# Nanobody mutations against a DUF4352 domain-containing protein

The starting design was a 116-residue nanobody (VHH) that sat against its target, a DUF4352 domain-containing protein from Pseudomonadota, using both its CDR loops and its framework. All structures and binding outcomes here were predicted by computer, not measured.

Target sequence: MTETGSAEGQVVEAVRSGDILTLKVRFKPIVPGKTEMVYSQITQNDYEDSFYVIAGNKKHLLLKDSNDKPLTNPKLVLKTSKDAPIAGAWQGKFPAPPKDITEVSLTIPGVETFDAIKITDR

Starting nanobody: EVQLVESGGGQVETGGSLRLSCQASGSVSEIIRMAWFRQRPGKEREFVATILLRTDRLTYGSSVKGRFTISRDNAKSTVYLQMNSLKPEDTAVYYCYAGMPGDASWGQGTQVTVSS

Folding the sequences together gives this model.
Amino acid sequence: MTETGSAEGQVVEAVRSGDILTLKVRFKPIVPGKTEMVYSQITQNDYEDSFYVIAGNKKHLLLKDSNDKPLTNPKLVLKTSKDAPIAGAWQGKFPAPPKDITEVSLTIPGVETFDAIKITDR
Amino acid sequence: EVQLVESGGGQVETGGSLRLSCQASGSVSEIIRMAWFRQRPGKEREFVATILLRTDRLTYGSSVKGRFTISRDNAKSTVYLQMNSLKPEDTAVYYCYAGMPGDASWGQGTQVTVSS
């Protein structure tokens, strides 16, 4: 659930391929007619403290591109509507955990932590 | 399918307390979350409190934090909202919500009226 309760996130993809774990979340509306700014930018503090995966006893931060930009949505705005099944989507890429780790948790700012996410290997 | 029945609404003086109950029936094993929302006169429905049933993780709306407490009965599919230090702005219809994978249920609501 988001901080304001306008939408609920569902992890729809958790795929490990090579050295990369890709997570995708879709947000289902709870209360229609809302606009929620979950985050408007990613500061250095946000990157370090608010975007991570827990795999076993290890914390993994978002991967970055060659321009030092985190591999995720640079902002997240959700718009709930009576007629739309999806309020928004999020994705992020993380270092792949060791193969013996089959579940992770995901934390992103302004959203309740997703626990017990099962990894699919490809 | 899940059905929700709220109870415990009523009229109370400012500074008073009420306890709301929400009993779930039907496919209750599919419920992953229970929550309370409210709709104040002339306002849109807003979040009040939620409990994630697997972990008992609690989250509160900023206007009620410190005054309201969500809880559940371990033996029953019932959640409670303890409302303390009530204010006139807490006057609303309170709705129970149940979240399931790919689905959701709402109760019909219970009126809470806080008099000055």
């Amino acid at each position: 659930m988001t901080e304001t309760g306008s939408a609920e996130g569902q992890v729809v993809e958790a795929v490990r391929s090579g050295d990369i774990l890709t997570l995708k979340v879709r947000f289902k509306p709870i209360v229609p007619g809302k606009t929620e700014m979950v985050y408007s930018q990613i500061t250095q503090n946000d990157y370090e403290d608010s975007f991570y995966v827990i795999a076993g006893n290890k914390k993994h931060l978002l991967l970055k591109d060659s321009n030092d930009k985190p591999l995720t949505n640079p902002k997240l705005v959700l718009k709930t509507s009576k007629d739309a099944p999806i309020a928004g989507a999020w994705q992020g890429k993380f270092p792949a955990p060791p193969k013996d780790i089959t579940e992770v948790s995901l934390t992103i700012p302004g959203v309740e932590t997703f626990d017990a996410i099962k990894i699919t290997d490809r | 399918e899940v059905q929700l029945v709220e109870s415990g609404g009523g009229q109370v003086e400012t500074g008073g307390s009420l306890r709301l109950s929400c009993q779930a029936s039907g496919s209750v094993s599919e419920i992953i979350r229970m929550a309370w929302f409210r709709q104040r006169p002339g306002k849109e429905r807003e979040f009040v409190a939620t409990i994630l049933l697997r972990t008992d993780r609690l989250t509160y709306g900023s206007s009620v934090k410190g005054r309201f407490t969500i809880s559940r009965d371990n033996a029953k599919s019932t959640v409670y909202l303890q409302m303390n230090s009530l204010k006139p702005e807490d006057t609303a219809v309170y709705y129970c919500y149940a979240g399931m994978p790919g689905d959701a249920s709402w109760g019909q609501g219970t009126q809470v009226t806080v008099s000055s």

Numbering is sequential along each chain and follows no antibody scheme. The binder's R33, in CDR1, packed against the target's M1 and formed salt bridges with E8 and E112. In CDR2, T50 also touched M1, and R54 paired with the target's D115.

The binder's F37, Y97 and W106 gathered around the target's I30, with F37 also reaching V31, while F47 lay against the target's M1, T4 and G5. Framework residues E44 and R45 met the target's K34 through a salt bridge and a backbone hydrogen bond, respectively. Every mutation below was made in the binder.

## Trial 1: G to D at position 102

G102, in CDR3, only grazed the target's K28. Aspartate here was expected to enhance affinity greatly, and the variant became the running best.

D102 still hardly touched K28, but the binder's neighboring P101 gained backbone hydrogen bonds to the target's Q10 and K28. Glycine is unusually flexible, so replacing it may have settled the loop against the target.

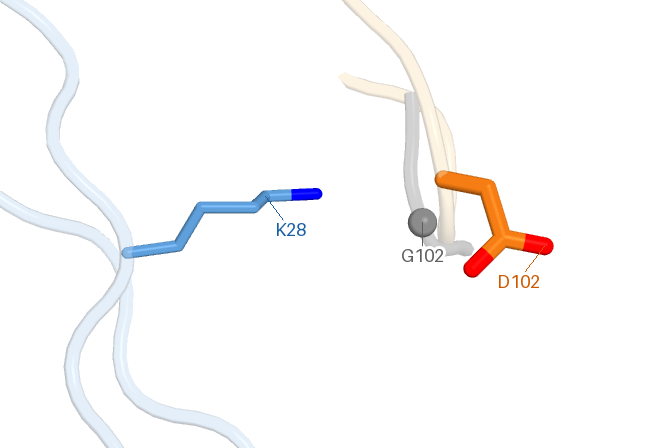
G to D at position 102 near K28, with the old side chain in gray, the new one in orange and target residues in blue. Here and below, any dashes link polar atoms that lie close in one sampled model; only those that persist from model to model count as bonds in the text.

## Trial 2: T to V at position 55

T55, in CDR2, brushed the target's D115. The change to valine was expected to enhance affinity and was carried forward.

V55 made equally little contact, but the binder's L52 now packed on the target's E112, and R57 gained a salt bridge to it. Valine has a methyl where threonine has a hydroxyl, and that swap may have helped position the surrounding loop.

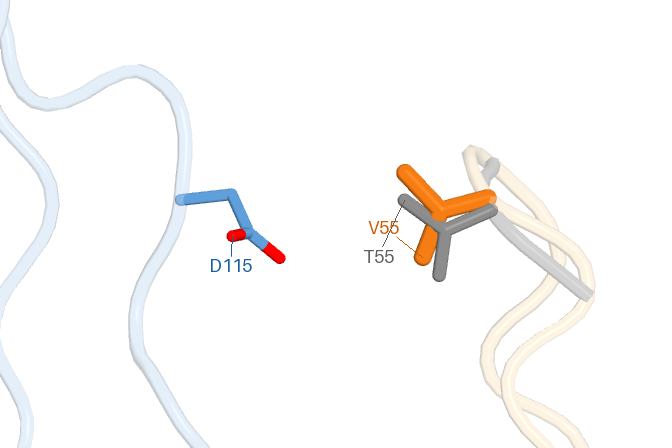
T to V at position 55, with the target's D115.

## Trial 3: R to A at position 54

R54 formed a salt bridge with the target's D115. With alanine, affinity was expected to stay about the same, so the running best stood.

A54 had no lasting target contact, and the binder's F47 lost its packing on T4. The salt bridge apparently contributed little, perhaps because the binder's R57 also paired with D115.

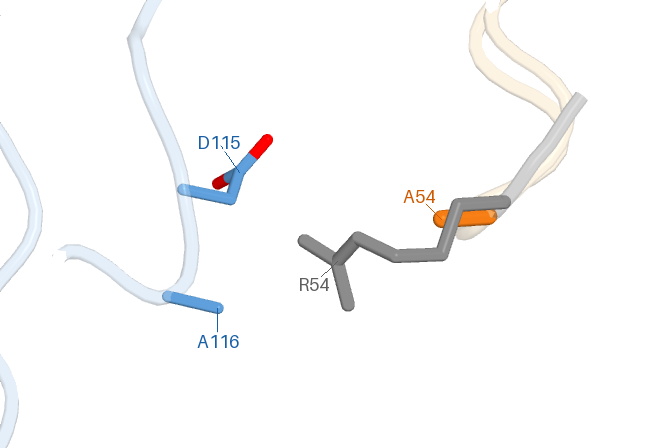
R to A at position 54, with the target's D115 and A116.

## Trial 4: R to L at position 57

R57, in CDR2, packed on the target's E112, formed salt bridges with E112 and D115, and hydrogen bonded to the backbone of T113. Leucine was expected to reduce affinity and was not kept.

L57 retained only the packing, and the binder's L52 lost its own packing on E112. A hydrocarbon side chain can neither pair with carboxylates nor donate hydrogen bonds, which probably explains the cost.

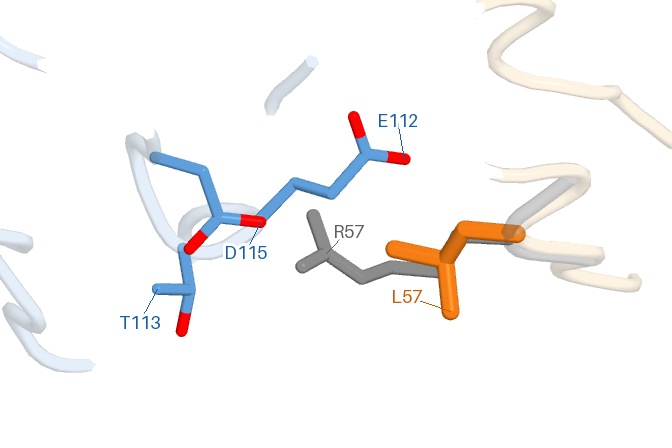
R to L at position 57, with the target's E112, T113 and D115.

## Trial 5: R to D at position 57

The same arginine, spanning the target's E112, T113 and D115, became aspartate. A large reduction in affinity was expected, and R57 stayed.

D57 put a negative charge close to E112. The binder's T59 gained a hydrogen bond to E112, but L52 lost its packing there, E44 its salt bridge to K34, and M100 its backbone hydrogen bond to K28. Repulsion likely compounded the loss of arginine and disturbed the wider interface.

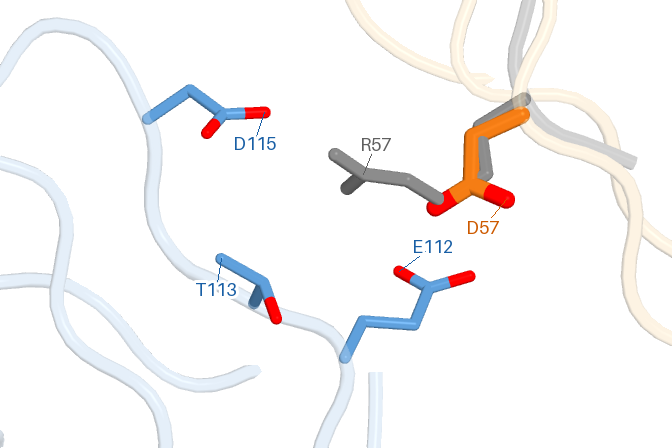
R to D at position 57, shown against the target's E112, T113 and D115.

## Trial 6: D to N at position 103

D103, in CDR3, had only marginal contact with the target's K28. Asparagine was expected to leave affinity essentially unchanged and was not adopted.

N103 was just as peripheral, suggesting that the negative charge had been doing little.

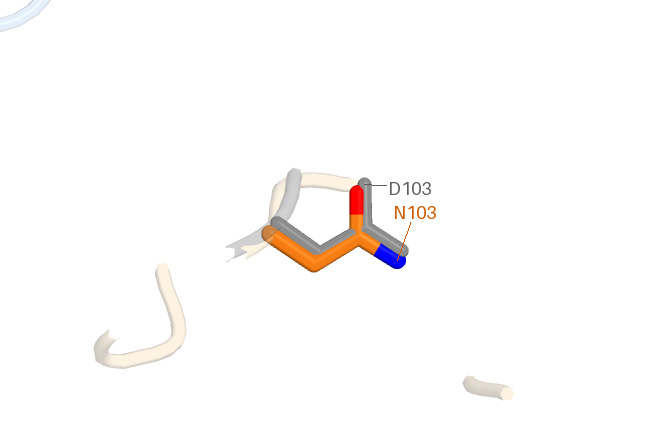
D to N at position 103, with no target residue near enough to draw.

## Trial 7: R to L at position 54

R54, a partner of the target's D115, was this time replaced by leucine. No real change in affinity was expected, and the running best remained.

Like alanine, L54 made no persistent contact with the target. Neither charge nor size seemed to matter much here.

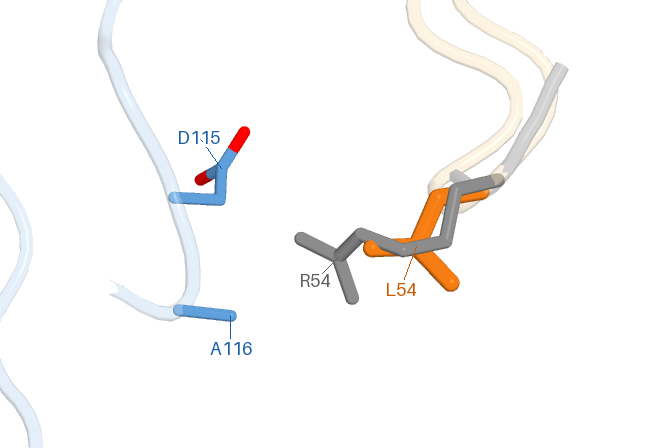
R to L at position 54, beside the target's D115 and A116.

## Trial 8: L to K at position 52, D to G at 56, P to K at 101 and D to G at 102

L52 packed on the target's E112, while D56 had no regular contact. P101 made backbone hydrogen bonds to the target's Q10 and K28, and D102 grazed K28. Together, the mutations were expected to reduce affinity sharply and were discarded.

K52 only skimmed the target's E112, T113 and D115, G56 stayed out of contact, and G102 grazed K28. K101 kept the bond to Q10 alone. The binder also lost R57's salt bridge to E112 and M100's backbone bond to K28. Undoing the gain from trial 1 plausibly contributed, though the effects cannot be separated.

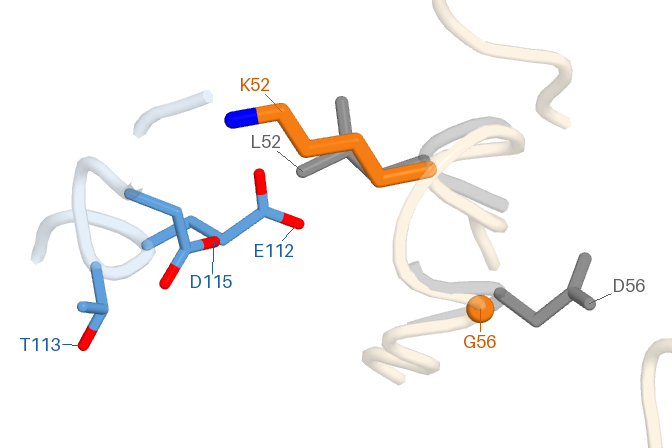
L to K at position 52 and D to G at 56, with the target's E112, T113 and D115.

## Trial 9: R to Q at position 33

R33 lay against the target's M1 and bridged E8 and E112. Glutamine was expected to reduce affinity greatly, so it was dropped.

The variant had no reliable predicted pose, leaving its contacts unknown. Glutamine lacks arginine's charge, reach and flat guanidinium group, a combination that probably anchored the binder.

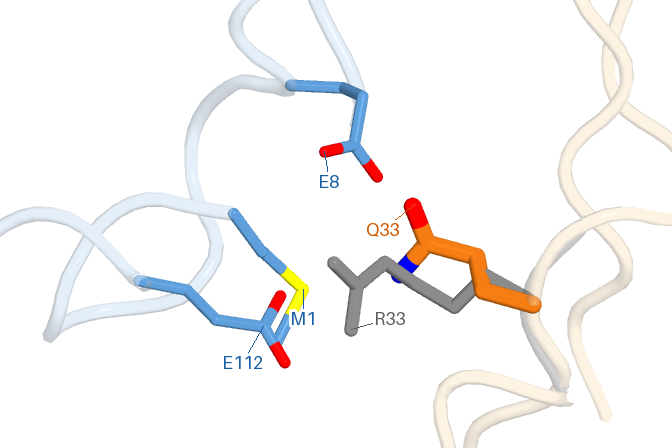
R to Q at position 33, overlaid on the earlier design's pose with the target's M1, E8 and E112.

## Trial 10: R to S at position 33

Serine next replaced the arginine that contacted the target's M1, E8 and E112. Again the expected reduction in affinity was large, and the running best was retained.

The binder could not be placed with confidence. Serine is presumably far too short to stand in for arginine's packing or ionic contacts.

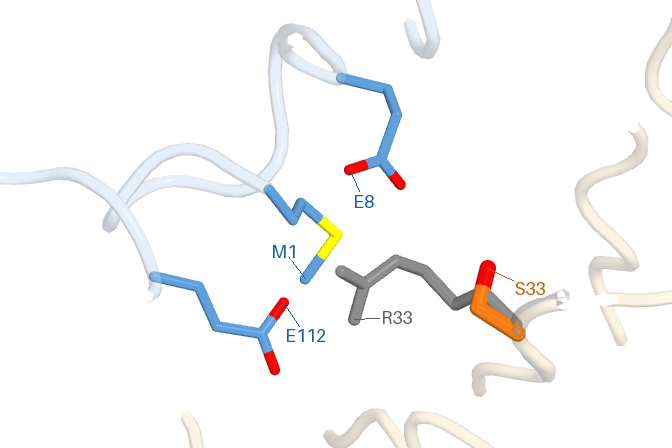
R to S at position 33, laid onto the earlier design's pose with the target's M1, E8 and E112.

## Trial 11: P to T at position 101

P101 hydrogen bonded through its backbone to the target's Q10 and K28. Threonine was expected to make little difference to affinity, and proline stayed.

T101 preserved those bonds. Since they involved the main chain, the proline ring was apparently dispensable.

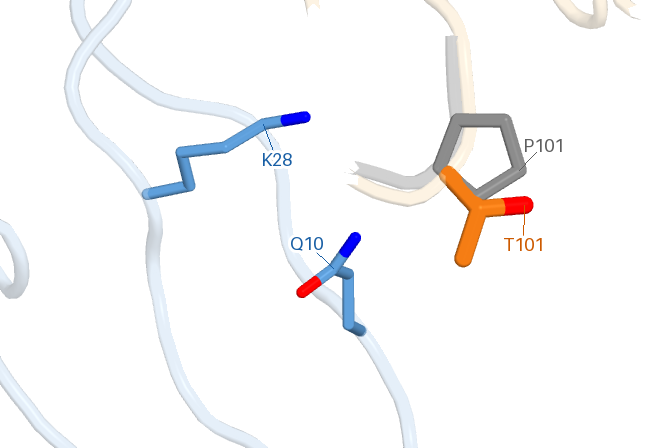
P to T at position 101, with the target's Q10 and K28.

## Trial 12: I to F at position 32, L to K at 52, L to I at 53 and R to A at 54

I32 and L53 had no stable target contacts, L52 packed on the target's E112, and R54 paired with D115. This set was expected to enhance affinity, and all of it entered the running best.

F32 packed on the target's E8. K52 kept the packing on E112 while adding a salt bridge to D115 and a hydrogen bond to the T113 backbone. I53 and A54 stayed out of contact, and the binder's M100 lost its backbone bond to K28.

The aromatic ring and the lysine are plausible contributors, but neither was tested alone. The same lysine had barely engaged the target in trial 8, so its surroundings seem to matter.

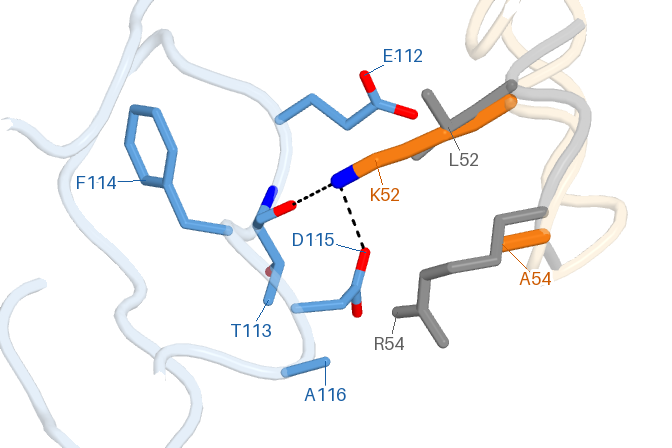
L to K at position 52 and R to A at 54, with the target's residues E112 through A116.

## Trial 13: R to K at position 33

In the running best, R33 packed on the target's M1 and E8 and formed salt bridges with E8 and E112. Lysine was expected to reduce affinity substantially and was rejected.

K33 kept the salt bridges but not the packing. The binder's F47, T50 and K52 also lost their packing on the target's T4, M1 and E112, respectively. Charge alone seems insufficient, and arginine's broad, flat tip may help seat the neighboring residues.

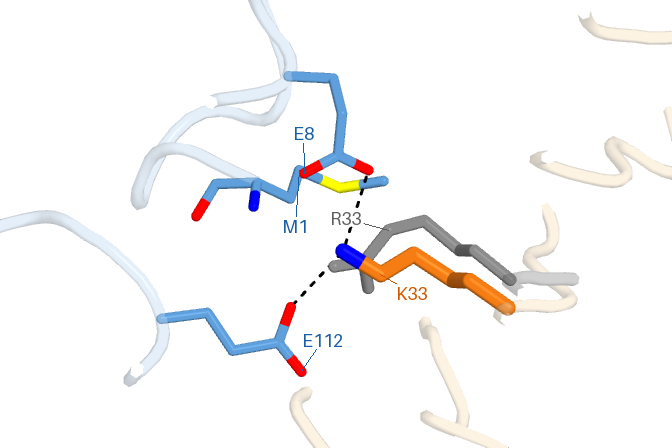
R to K at position 33, with the target's M1, E8 and E112.

## Trial 14: V to T at position 55

By now V55 packed on the target's D115. Restoring threonine was expected to reduce affinity, so valine remained.

T55 only brushed D115. The binder's K52 traded its salt bridge with D115 for one with E112, and R57 lost its bridge to E112. As in trial 2, valine appeared to support the arrangement of its neighbors.

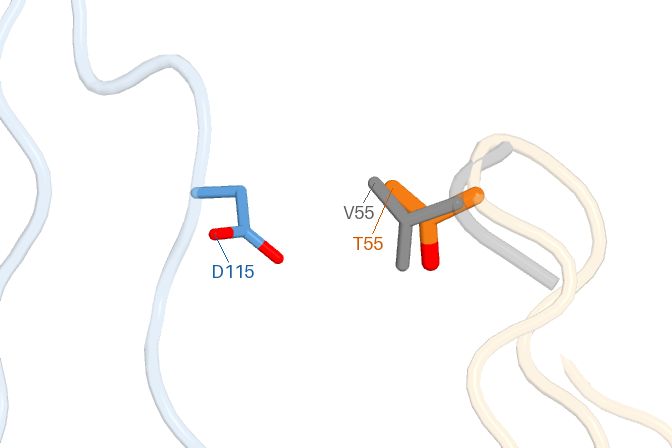
V to T at position 55, next to the target's D115.

## Trial 15: R to T at position 33

R33, still engaging the target's M1, E8 and E112, became threonine. Affinity was expected to fall steeply, and the mutation was set aside.

No dependable pose emerged. A short, neutral, branched side chain probably could not span the site.

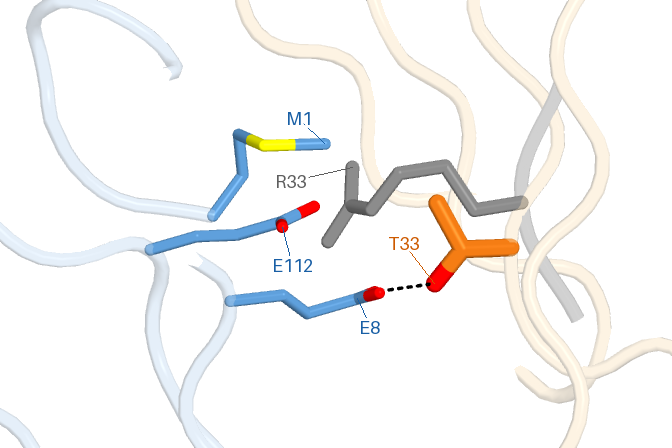
R to T at position 33, superimposed on the earlier design's pose with the target's M1, E8 and E112.

## Trial 16: D to N at position 102

D102 made glancing contact with the target's K28. With asparagine, affinity was expected to hold roughly steady, and the running best kept aspartate.

N102 likewise grazed K28, though the binder's P101 lost its backbone bond to that residue. This suggests that the gain in trial 1 owed more to replacing glycine than to adding charge or to that particular bond.

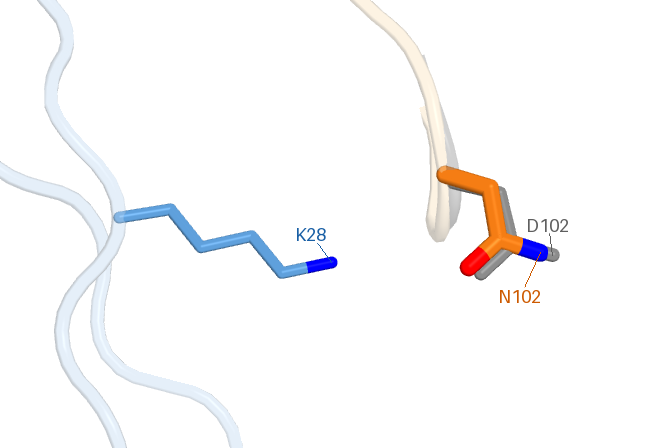
D to N at position 102, with the target's K28.

## Trial 17: K to H at position 52, V to K at 55, R to N at 57 and Y to M at 97

K52 and R57 each engaged the target's E112, T113 and D115, V55 packed on D115, and Y97 rested on I30. The combination was expected to reduce affinity markedly and was not carried forward.

K55 packed and paired with D115 and hydrogen bonded to the T113 backbone. However, H52 hardly reached E112, N57 had no consistent contact, and M97 only skimmed the target's M1 and I30. The new lysine seemingly could not offset these combined losses.

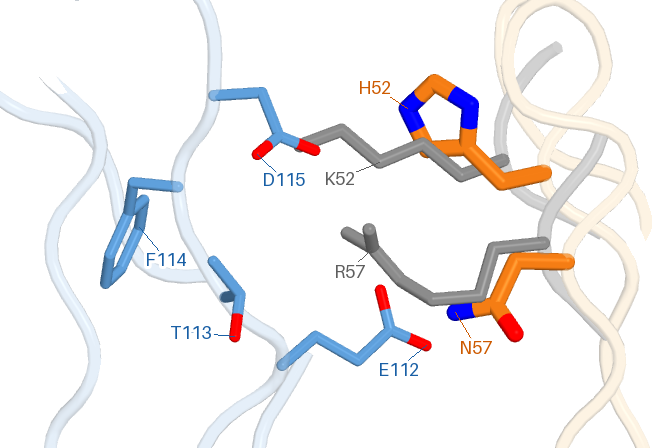
K to H at position 52 and R to N at 57, with the target's residues E112 through D115.

## Trial 18: T to Q at position 50, R to N at 57, Y to F at 97 and P to E at 101

T50 packed on the target's M1 and Y97 on I30. R57 engaged E112, T113 and D115, and P101's backbone bonded to Q10 and K28. A large reduction in affinity was expected from these mutations, and none was kept.

The pose was too uncertain to read contacts from. Losing R57 was a likely factor given trials 4 and 5, but the others may also have contributed.

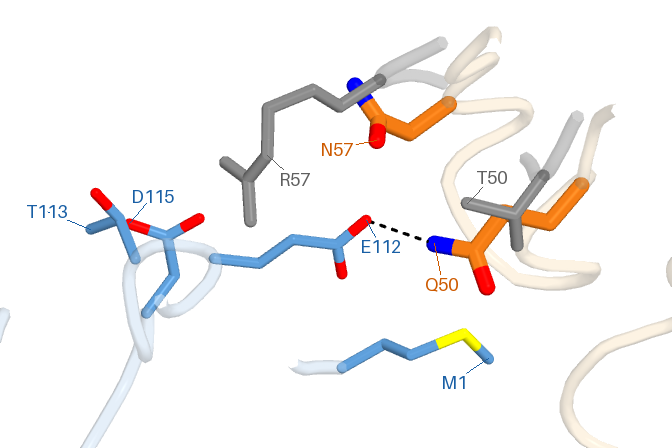
R to N at position 57 and T to Q at 50, with the target's M1, E112, T113 and D115.

## Trial 19: A to G at position 35, V to I at 55, R to F at 57 and Y to L at 97

A35 had no sustained target contact. V55 packed on the target's D115, R57 engaged E112, T113 and D115, and Y97 packed on I30. These mutations were expected to reduce affinity considerably, leaving the running best in place.

F57 kept only the packing on E112, I55 and L97 barely met the target, and G35 remained out of contact. The binder's E44 gained packing on K34 and T59 a hydrogen bond to E112, but R33, F47 and K52 lost packing on E8, T4 and E112, respectively. Removing R57's polar contacts probably hurt, although its share was not isolated.

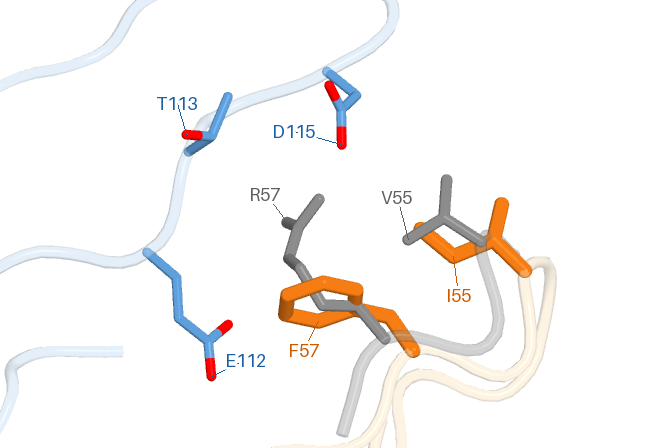
R to F at position 57 and V to I at 55, with the target's E112, T113 and D115.

## The final design

The best design overall came from trial 12. It carried I to F at position 32, L to K at 52, L to I at 53, R to A at 54, T to V at 55 and G to D at 102. Its interface was predicted with confidence, and together these mutations were expected to enhance affinity greatly over the start.

Final nanobody: EVQLVESGGGQVETGGSLRLSCQASGSVSEIFRMAWFRQRPGKEREFVATIKIAVDRLTYGSSVKGRFTISRDNAKSTVYLQMNSLKPEDTAVYYCYAGMPDDASWGQGTQVTVSS

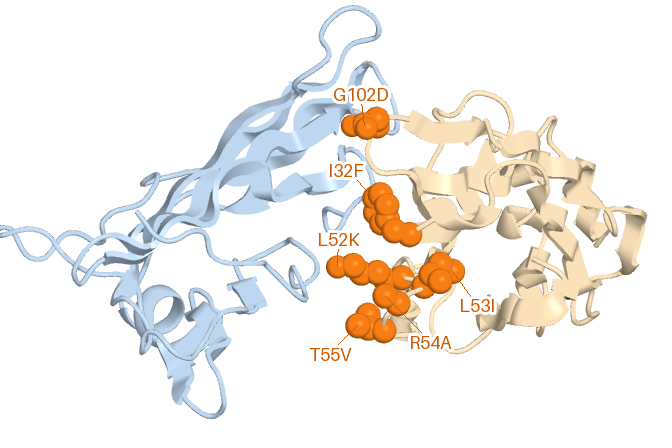
The final complex, with the target in pale blue, the binder in pale orange and side chains that differ from the start as orange spheres.

## What this target wants from a binder

The predictions favor arginine at binder position 33, packing on the target's M1 and E8 while bridging E8 and E112. Even lysine was a poor substitute. They also favor arginine at 57 facing the target's acidic E112 to D115 loop, with valine at 55 in support. The binder's K52 and F32 added contacts, although their benefit was seen only in combination.

In CDR3, the predictions favor aspartate or asparagine at 102, with the backbone at 101 facing the target's Q10 and K28. Positions 54, 101 and 103 tolerated the single substitutions tried. The binder's F37, Y97 and W106 around the target's I30, F47 and T50 against M1, and E44 and R45 at K34 completed the modelled interface, but none was tested alone.

The changes to avoid, by these predictions, are any replacement tried at 33, a neutral or especially an acidic residue at 57, threonine at 55 and glycine at 102.